Target, a bacterial acyl carrier protein: MNSMHAEIRSFVVTNFLFGDTSRAPGDADSLLATGVVDSTGVLELVEFLEGDLGVPVADHETVPANLDSIDNIARFVDKKRAGVSA

Starting nanobody (VHH): QVQLVESGGGLVQPGGSLRLSCAASGSTSKYSIMGWYRQAPGKQRELVAHITRRGRTKYADSVKGRFTISRDNAKNTVYLQMNSLKPEDTAVYYCNEFYVTPASSNPGGLELYESWGQGTQVTVSS

Co-folded model of the target and the binder:
């Protein structure tokens, strides 16, 4: 299943790594601990989720459990979209 | 296919200013990065500046404080404001756009997708 993880991975590598695929994180790798996303990059992640994926992000939702890996981001998006559909 | 068209190059005195523009036509990725590279005769093409769709920038050390990159996402256009120009800024300036996609035949692999403009000459006269 490729669409959500692939889209998030493409955004992360393009936007934060300026296309350096040799540094691409694994889906479970910490984006903060590996240095892929810095403190200002969290704001860019939120803008990506809200502006490009249509997923509203509340202040209390900007936490590592939701945002600190490609897996976490994908699960967060799935949860938010399921709630919107329901 | 993305097509990039640069404009704004020319001849300018040292200390002068120029503003380069690059318009992208065709389908572009919503995650793409646009930017400027330059190449002087006999030298390698080097990064001048990149800008993400969200406005994150990266500059070559040699241009920090003098050049400013900006982007109009609605027009798919990137701009480079060049101030305090020096003779060593003389080069052909190239616009580019790139993004990374999943490789079609290699699960987990990534593929770079990029486009380049024709270049515009900037000459800072002695």
């Amino acid at each position: 299943m490729n669409s959500m993880h692939a889209e998030i991975r493409s955004f992360v590598v393009t936007n934060f790594l300026f296309g350096d695929t040799s540094r691409a994180p694994g889906d479970a790798d910490s984006l903060l601990a590996t240095g892929v996303v810095d403190s200002t990059g969290v704001l860019e992640l939120v803008e990506f989720l809200e502006g490009d994926l249509g997923v509203p992000v509340a202040d209390h939702e900007t936490v590592p459990a939701n945002l600190d890996s490609i897996d976490n981001i994908a699960r967060f998006v799935d949860k938010k979209r399921a709630g919107v559909s329901a | 296919q993305v097509q990039l068209v640069e404009s704004g190059g020319g001849l300018v005195q040292p200390g002068g200013s120029l503003r380069l523009s690059c318009a992208a036509s065709g389908s572009t990725s919503k995650y793409s990065i646009m930017g400027w590279y330059r190449q002087a005769p006999g030298k390698q093409r080097e990064l001048v500046a990149h800008i993400t769709r969200r406005g994150r920038t990266k500059y070559a050390d040699s241009v920090k404080g003098r050049f400013t990159i900006s982007r109009d996402n609605a027009k798919n256009t990137v701009y480079l404001q060049m101030n305090s120009l020096k003779p060593e800024d003389t080069a052909v300036y190239y616009c580019n756009e790139f993004y990374v996609t999943p490789a079609s035949s290699n699960p987990g692999g990534l593929e770079l997708y990029e486009s380049w403009g024709q270049g515009t000459q900037v000459t800072v006269s002695s």

The site comprised helical residues of the target (Ala6, Glu7, Arg9 to Phe11, Val13 to Phe16, Thr40, Gly41, Glu44, Glu47, Phe48 and Asp52) and loop residues Phe18, Gly19, Thr21, Ala24 and Asp38. Numbering ran sequentially along each chain, not by an antibody scheme. All structures and effects came from computational prediction, and none was confirmed by experiment.

Each variant was made from and compared with the baseline, the best design up to that point. The first baseline was the starting nanobody, which could not be placed reliably on the target.

## Variant 1

The CDR3 mutations p.Val100Ser and p.Pro102Gln were predicted to diminish binding. Both exchanged a nonpolar side chain for a polar one, but neither design had a dependable pose, so contacts could not explain the decline. The baseline was kept.

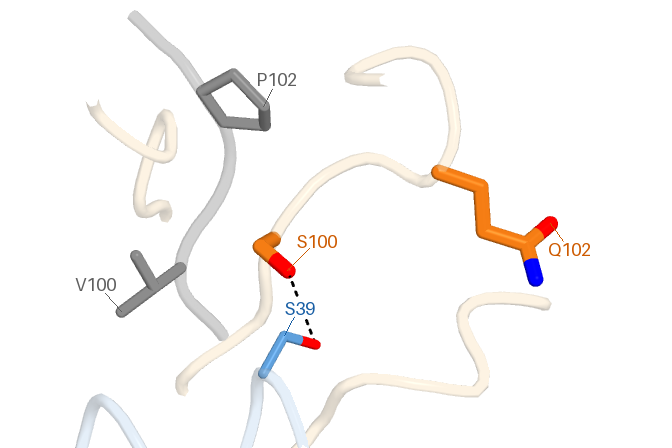
Mutations p.Val100Ser and p.Pro102Gln near target Ser39, with the old binder laid onto the new pose (old side chains gray, new ones orange, target residues blue). In every panel, a dashed line is a polar contact in that particular model; a bond that most other predictions lack is treated as absent in the text.

## Variant 2

With p.His50Asp, p.Arg53Ser and p.Lys58Thr in CDR2, predicted affinity was about unchanged. The loop lost positive charge and gained an acid, yet its placement stayed uncertain. None of the three was retained.

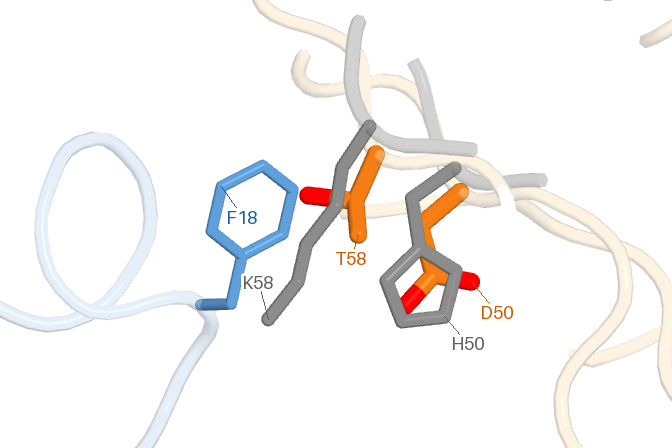
Mutations p.His50Asp and p.Lys58Thr with target Phe18.

## Variant 3

Together, p.Lys30Arg and p.Ile33Val in CDR1 were predicted to improve binding, and a well-defined pose emerged. Arg30 formed a salt bridge with target Glu7 and lay against target Asp52, while Val33 rested on target Thr14 and Phe18. Charge pairing and a compact hydrophobic fit were both plausible contributors. This variant became the baseline.

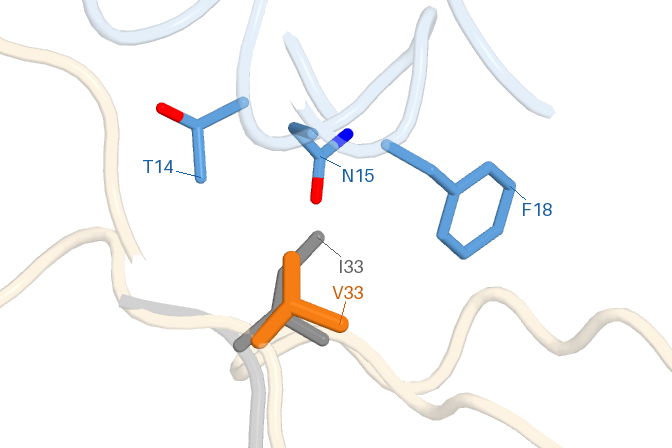
Mutation p.Ile33Val with target Thr14, Asn15 and Phe18.

## Variant 4

The variant carrying p.Arg30Tyr in CDR1 and p.Phe98Leu in CDR3 ranked worse, and its pose became unreliable. Tyrosine could not reproduce the salt bridge to target Glu7, and leucine replaced a ring that had lain against target Phe18 and Gly19. Either change could have been responsible, and both were dropped.

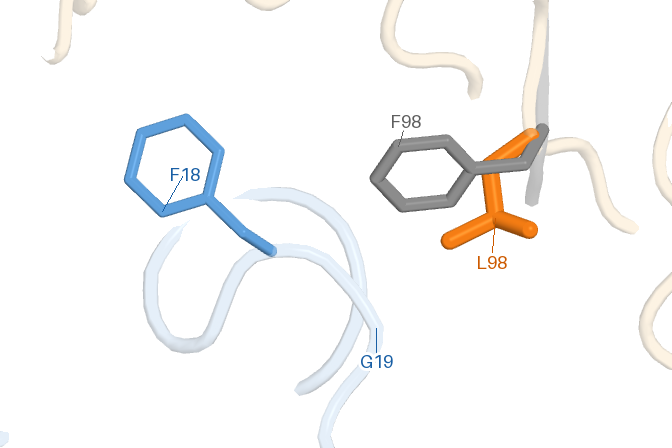
Mutation p.Phe98Leu with target Phe18 and Gly19, the variant laid onto the earlier design's pose.

## Variant 5

Predicted affinity fell sharply with p.Phe98Asp and p.Val100Ile in CDR3, and no credible pose remained. Baseline Val100 had nestled against target Val13, Gly19 and Thr21, with a backbone hydrogen bond to Thr14. Isoleucine was a modest change there, whereas Asp98 put a charge where a ring had met target Phe18, arguably the larger disturbance. The baseline stood.

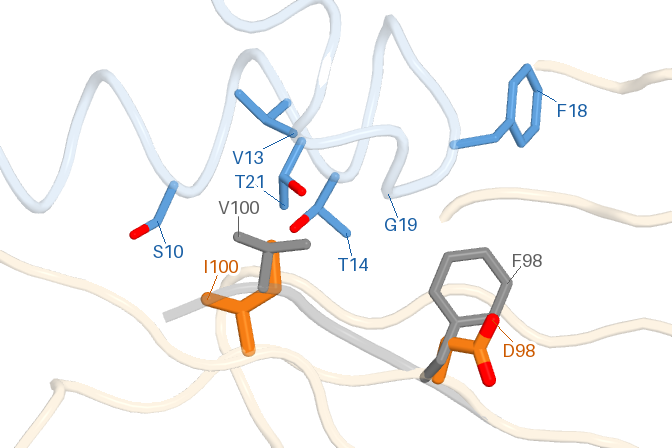
Mutations p.Val100Ile and p.Phe98Asp with target Ser10, Val13, Thr14, Phe18, Gly19 and Thr21, the variant laid onto the earlier design's pose.

## Variant 6

Combining p.Tyr31Ile, p.Thr57Asn and p.Leu110Ile, one in each CDR, was predicted to impair binding severely and left the pose undefined. Tyr31 had hydrogen-bonded to target Glu7 and contacted Phe11, Thr14 and Phe48. Leu110 had covered target Arg9, Val13 and Thr21, while Thr57 only grazed target Phe18. Isoleucine, nonpolar and branched near the backbone, may have fitted poorly at either well-engaged position. The set was discarded.

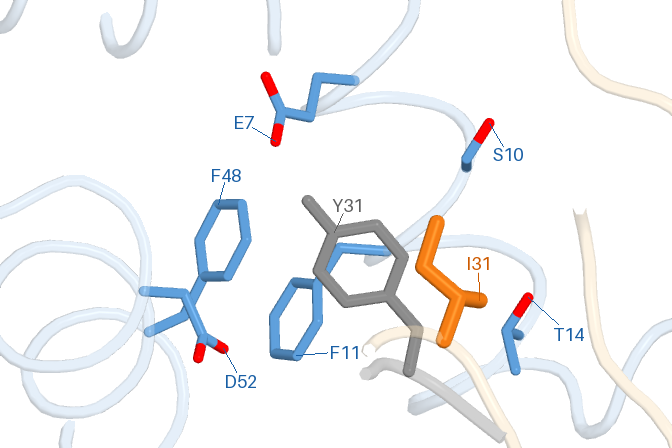
Mutation p.Tyr31Ile with target Glu7, Ser10, Phe11, Thr14, Phe48 and Asp52, the variant laid onto the earlier design's pose.

## Variant 7

The CDR3 pair p.Tyr99Gln and p.Pro102Ile was expected to give a weaker binder, and its placement was uncertain. Tyr99 had only brushed target Thr14, and Pro102 had sat against target Ala6. With so little direct contact at stake, a change in loop shape on losing the rigid proline was one possible cause. Neither mutation was kept.

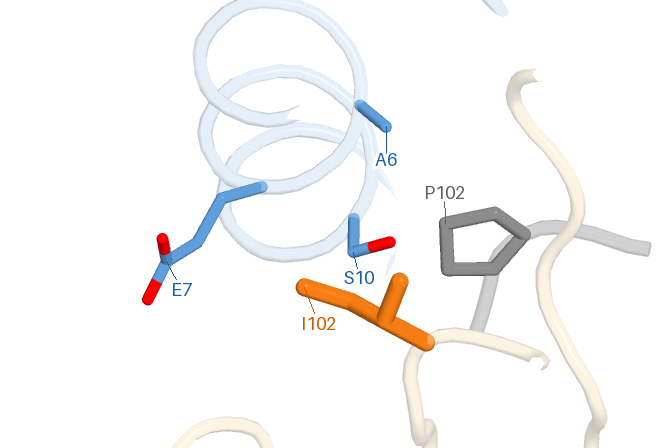
Mutation p.Pro102Ile with target Ala6, Glu7 and Ser10, the variant laid onto the earlier design's pose.

## Variant 8

Introducing p.Arg56His in CDR2 and p.Thr101Leu in CDR3 left the ranking about the same. Arg56 had lain along target Phe16 and Phe18 and formed salt bridges with Asp38 and Glu44. His56 instead contacted target Glu44 and hydrogen-bonded to Glu47, which may have compensated. Position 101 stayed marginal to target Ser10. Elsewhere, Val33 gained target Asn15, while the binder's Tyr31 and Thr52 lost target Thr14 and Phe18, respectively. The baseline was unchanged.

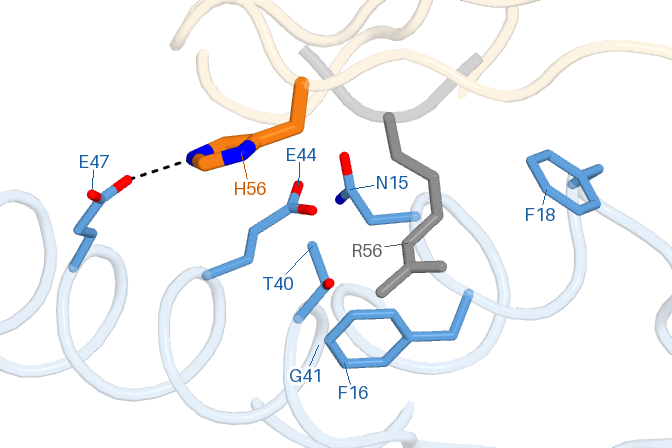
Mutation p.Arg56His with target Asn15, Phe16, Phe18, Thr40, Gly41, Glu44 and Glu47.

## Variant 9

The mutations p.Ser32Thr in CDR1 and p.Arg54Leu in CDR2 were predicted to boost binding. Position 32 skimmed target Thr14 before and after. Leu54 gave up arginine's salt bridge to target Asp52 and hydrogen bond to the Glu47 backbone, but stayed against Glu44 and Glu47 and reached Phe11. The binder's Arg53 took over the bridge to Asp52, while Arg30 lost its bridge to target Glu7. Added hydrophobic contact, with Asp52 still paired, may have explained the gain. Both mutations entered the baseline.

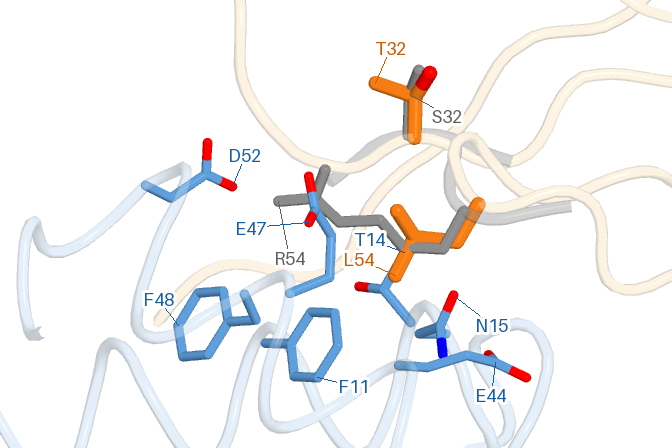
Mutations p.Arg54Leu and p.Ser32Thr with target Phe11, Thr14, Asn15, Glu44, Glu47, Phe48 and Asp52.

## Variant 10

Predicted binding held roughly level with p.Val100Phe and p.Leu112Ile in CDR3. Phe100 kept contact with target Gly19 and Thr21 but lost Val13 and the backbone hydrogen bonds to Ser10 and Thr14. Position 112 lost its faint contact with target Gly19, and Leu110 shifted from target Thr21 to Ser10. A larger hydrophobic residue thus seemed tolerable at position 100, but the pair was not adopted.

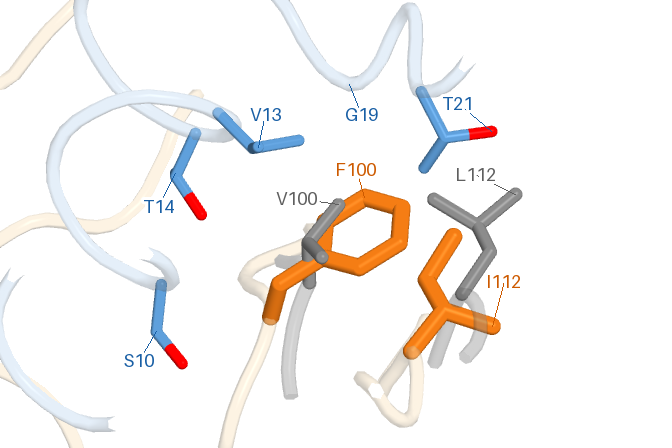
Mutations p.Val100Phe and p.Leu112Ile with target Ser10, Val13, Thr14, Gly19 and Thr21.

## Variant 11

The variant with p.Arg56Leu in CDR2 and p.Val100Gly in CDR3 ranked far worse and could no longer be positioned with confidence. Leucine offered no polar partner for target Asp38 or Glu44, and glycine removed the side chain that had met target Val13, Gly19 and Thr21. Two likely anchors were altered at once, so their shares were unknown. The baseline was retained.

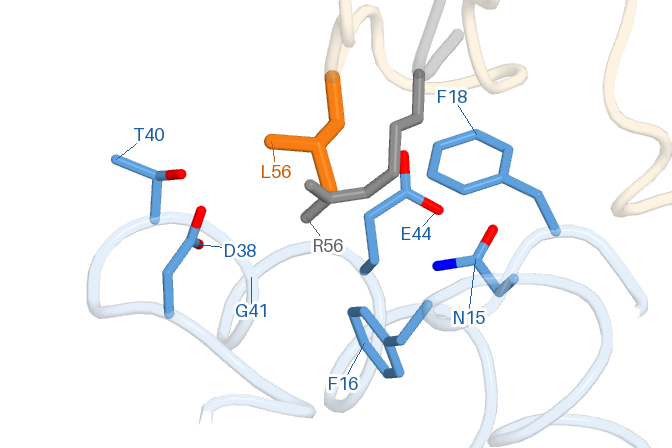
Mutation p.Arg56Leu with target Asn15, Phe16, Phe18, Asp38, Thr40, Gly41 and Glu44.

## Variant 12

Neither a rise nor a fall in predicted affinity followed p.Arg30Lys in CDR1 and p.Ala103Ser in CDR3. The two positions lacked persistent target contacts before and after. Restoring the original lysine at no apparent cost suggested that Arg30 was dispensable in this background. The pair was not carried forward.

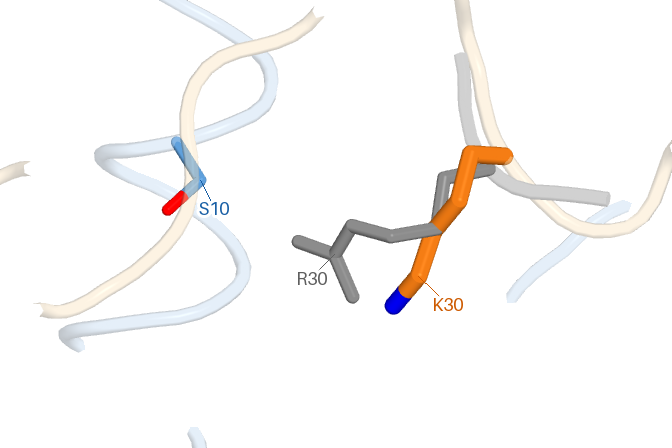
Mutation p.Arg30Lys with target Ser10.

## Variant 13

With p.Tyr31Gln in CDR1 and p.Lys58Leu in CDR2, the design was expected to be a much stronger binder. Tyr31 had pressed against target Phe11, Phe48 and Asp52; the slimmer Gln31 kept Phe11 and hydrogen-bonded to Asp52. Leu58 met target Phe18 as lysine had, but without a charge beside the ring. Arg56 also settled against target Glu44, while Val100 lost its backbone hydrogen bond to target Ser10. Both new side chains plausibly matched their partners better, and the variant became the baseline.

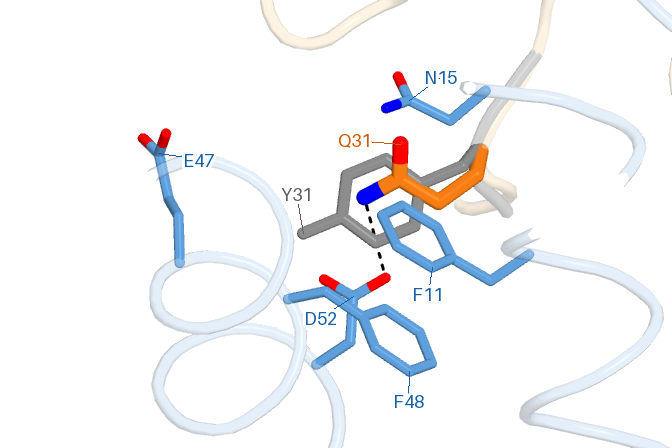
Mutation p.Tyr31Gln with target Phe11, Asn15, Glu47, Phe48 and Asp52.

## Variant 14

The reversion p.Gln31Tyr, made with p.Tyr113His in CDR3, was predicted to diminish binding greatly. Tyr31 regained its contacts with target Phe48 and Asp52 and kept Phe11, but the hydrogen bond to Asp52 disappeared. Position 113 did not engage the target in either form. This pointed to glutamine as the better fit at position 31, although an indirect effect of His113 was not excluded. The baseline kept Gln31 and Tyr113.

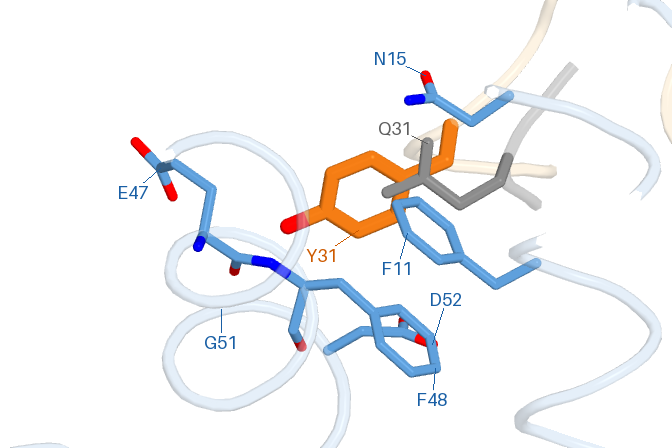
Mutation p.Gln31Tyr with target Phe11, Asn15, Glu47, Phe48, Gly51 and Asp52.

## Variant 15

Predicted affinity fell steeply with p.Arg56Phe in CDR2 and p.Gly108Asp in CDR3. Phe56 lay against target Thr40, Leu43 and Glu44, abandoning Phe16, Phe18 and the salt bridges to Asp38 and Glu44. The binder's Thr52 switched its hydrogen bond from target Asn15 to Glu44, and Leu54 lost target Phe11. Position 108 lost only a glancing contact with target Met1. A nonpolar ring probably suited the acidic patch poorly, though Asp108 may have contributed. Both were rejected.

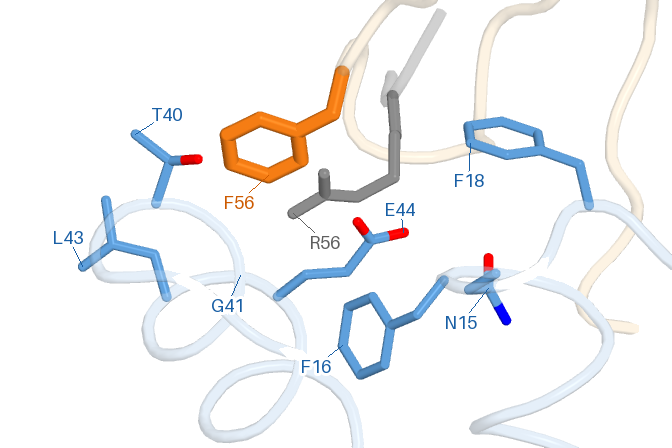
Mutation p.Arg56Phe with target Asn15, Phe16, Phe18, Thr40, Gly41, Leu43 and Glu44.

## Variant 16

The combination of p.Thr57Ile in CDR2 with p.Phe98Arg and p.Thr101Ala in CDR3 ranked far worse. Positions 57 and 101 remained at the fringe of target Phe18 and Ser10, respectively. Arg98 only brushed target Phe18 and Gly19, where phenylalanine had leaned firmly on Phe18, and Leu54 lost target Glu47. As with Asp98, an unpaired charge beside the aromatic ring may have been costly. The baseline stood.

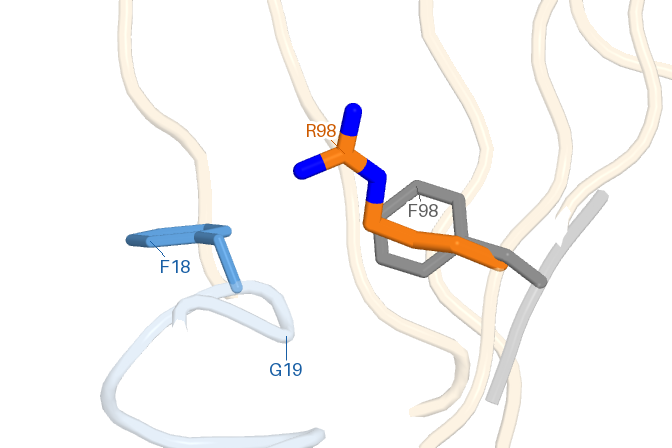
Mutation p.Phe98Arg with target Phe18 and Gly19.

## Variant 17

The set p.Thr57Ile, p.Phe98Ile and p.Ala103Ser was predicted to improve binding. The new side chains explained little: Ile57 grazed target Phe18, Ile98 grazed Phe18 and Gly19, and Ser103 had no lasting contact. However, CDR3 resettled. Gly108 gained a backbone hydrogen bond to target Arg9, Leu110 reached target Ser10, and Leu112 reached target Thr21, while Val100 lost target Val13 and its backbone bond to Thr14.

Ile57 had also been in variant 16, so the contrast arose from positions 98, 101 or 103. A smaller uncharged residue at 98 may have let the loop shift, although Leu98 had accompanied a decline in variant 4. All three mutations joined the baseline.

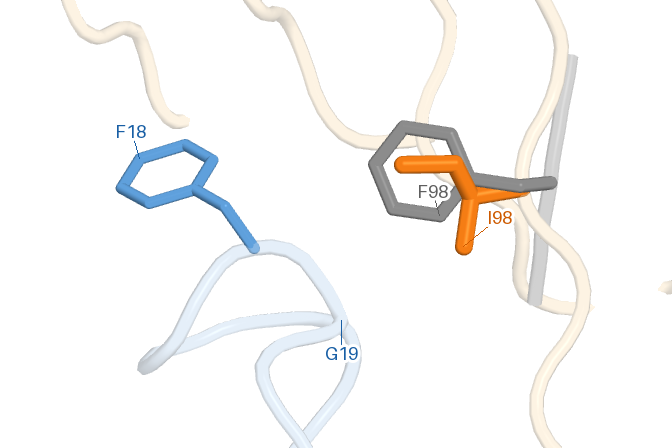
Mutation p.Phe98Ile with target Phe18 and Gly19.

## Variant 18

Adding p.Val33Leu in CDR1 with p.Val100Ala and p.Gly108Leu in CDR3 was expected to produce a much weaker binder. Leu33 kept target Phe18 but lost Thr14. Val100 had contacted target Ser10, Gly19 and Thr21, with a backbone hydrogen bond to Ser10, whereas Ala100 merely skimmed Ser10 and Thr14. Leu108 lost glycine's backbone bond to target Arg9. New interactions of Arg30 with target Glu7 and Asp52, and of Leu112 with target Gly19, apparently did not offset these losses. None of the mutations was kept.

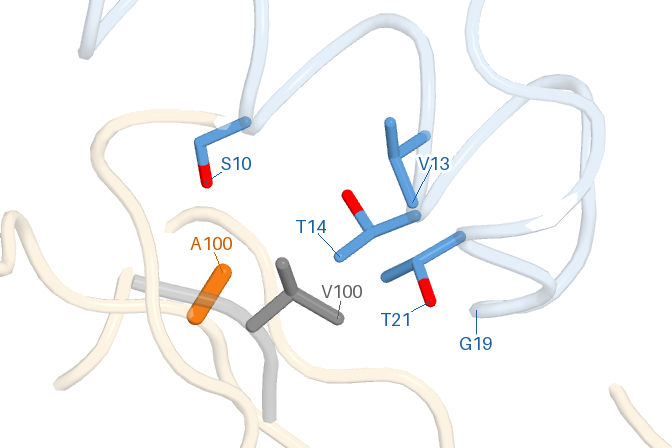
Mutation p.Val100Ala with target Ser10, Val13, Thr14, Gly19 and Thr21.

## Variant 19

The CDR2 mutations p.Leu54Phe and p.Arg56Lys were predicted to impair binding markedly. Lys56 preserved the salt bridges to target Asp38 and Glu44 and the contacts with Phe16 and Phe18, losing only its packing against Glu44. Phe54 exchanged target Glu44 for Phe48, and Gln31 gained target Thr14 but lost its hydrogen bond to Asp52. The bulkier ring may have displaced Gln31, though a cost from lysine could not be ruled out. The baseline was retained.

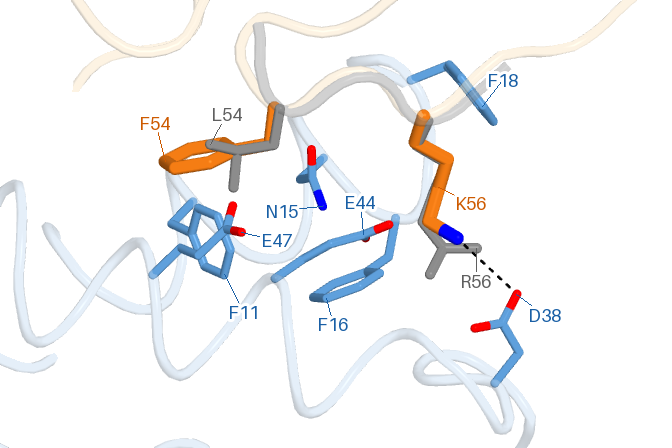
Mutations p.Arg56Lys and p.Leu54Phe with target Phe11, Asn15, Phe16, Phe18, Asp38, Glu44 and Glu47.

## Final design and target preferences

The best design was variant 17: QVQLVESGGGLVQPGGSLRLSCAASGSTSRQTVMGWYRQAPGKQRELVAHITRLGRILYADSVKGRFTISRDNAKNTVYLQMNSLKPEDTAVYYCNEIYVTPSSSNPGGLELYESWGQGTQVTVSS

It carried p.Lys30Arg, p.Tyr31Gln, p.Ser32Thr, p.Ile33Val, p.Arg54Leu, p.Thr57Ile, p.Lys58Leu, p.Phe98Ile and p.Ala103Ser. It ranked far better than the starting nanobody and had a confidently modelled interface.

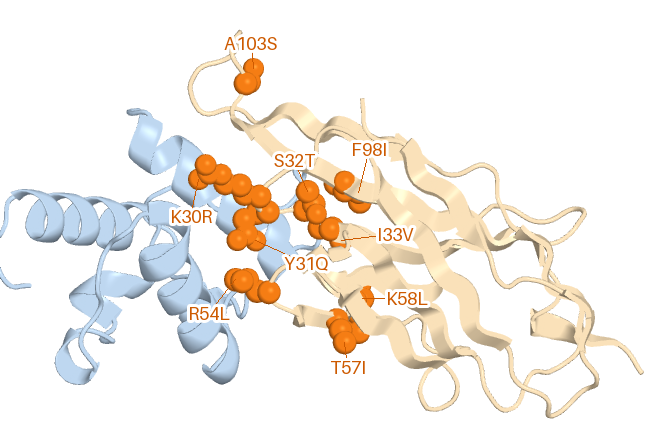
The final complex, with the target pale blue, the binder pale orange and side chains differing from the start as orange spheres.

Because mutations always came in groups, each positional preference was an inference. The predictions favored a largely uncharged surround for target Phe18, supplied by the binder's Val33, His50, Thr52 and Leu58 and the long side chain of Arg56, with Thr52 also hydrogen-bonding to target Asn15. Beside target Phe11, they favored a medium aliphatic residue at position 54 and a slim polar one at 31, able to hydrogen-bond to target Asp52. Position 56 was best kept polar toward the acidic patch: arginine bridged target Asp38 and Glu44, and histidine appeared tolerable.

In CDR3, the predictions favored hydrophobic side chains of at least valine's size at 100, and leucine at 110, covering the target surface around Ser10, Val13 and Thr21. Pro102 against target Ala6, Gly108 bonded to target Arg9 and Leu112 against target Thr21 completed that face. The changes to avoid, on these predictions, were a charge at 98, a very small residue at 100, a nonpolar residue at 56, replacement of Gly108, and aromatic bulk at 31 or 54.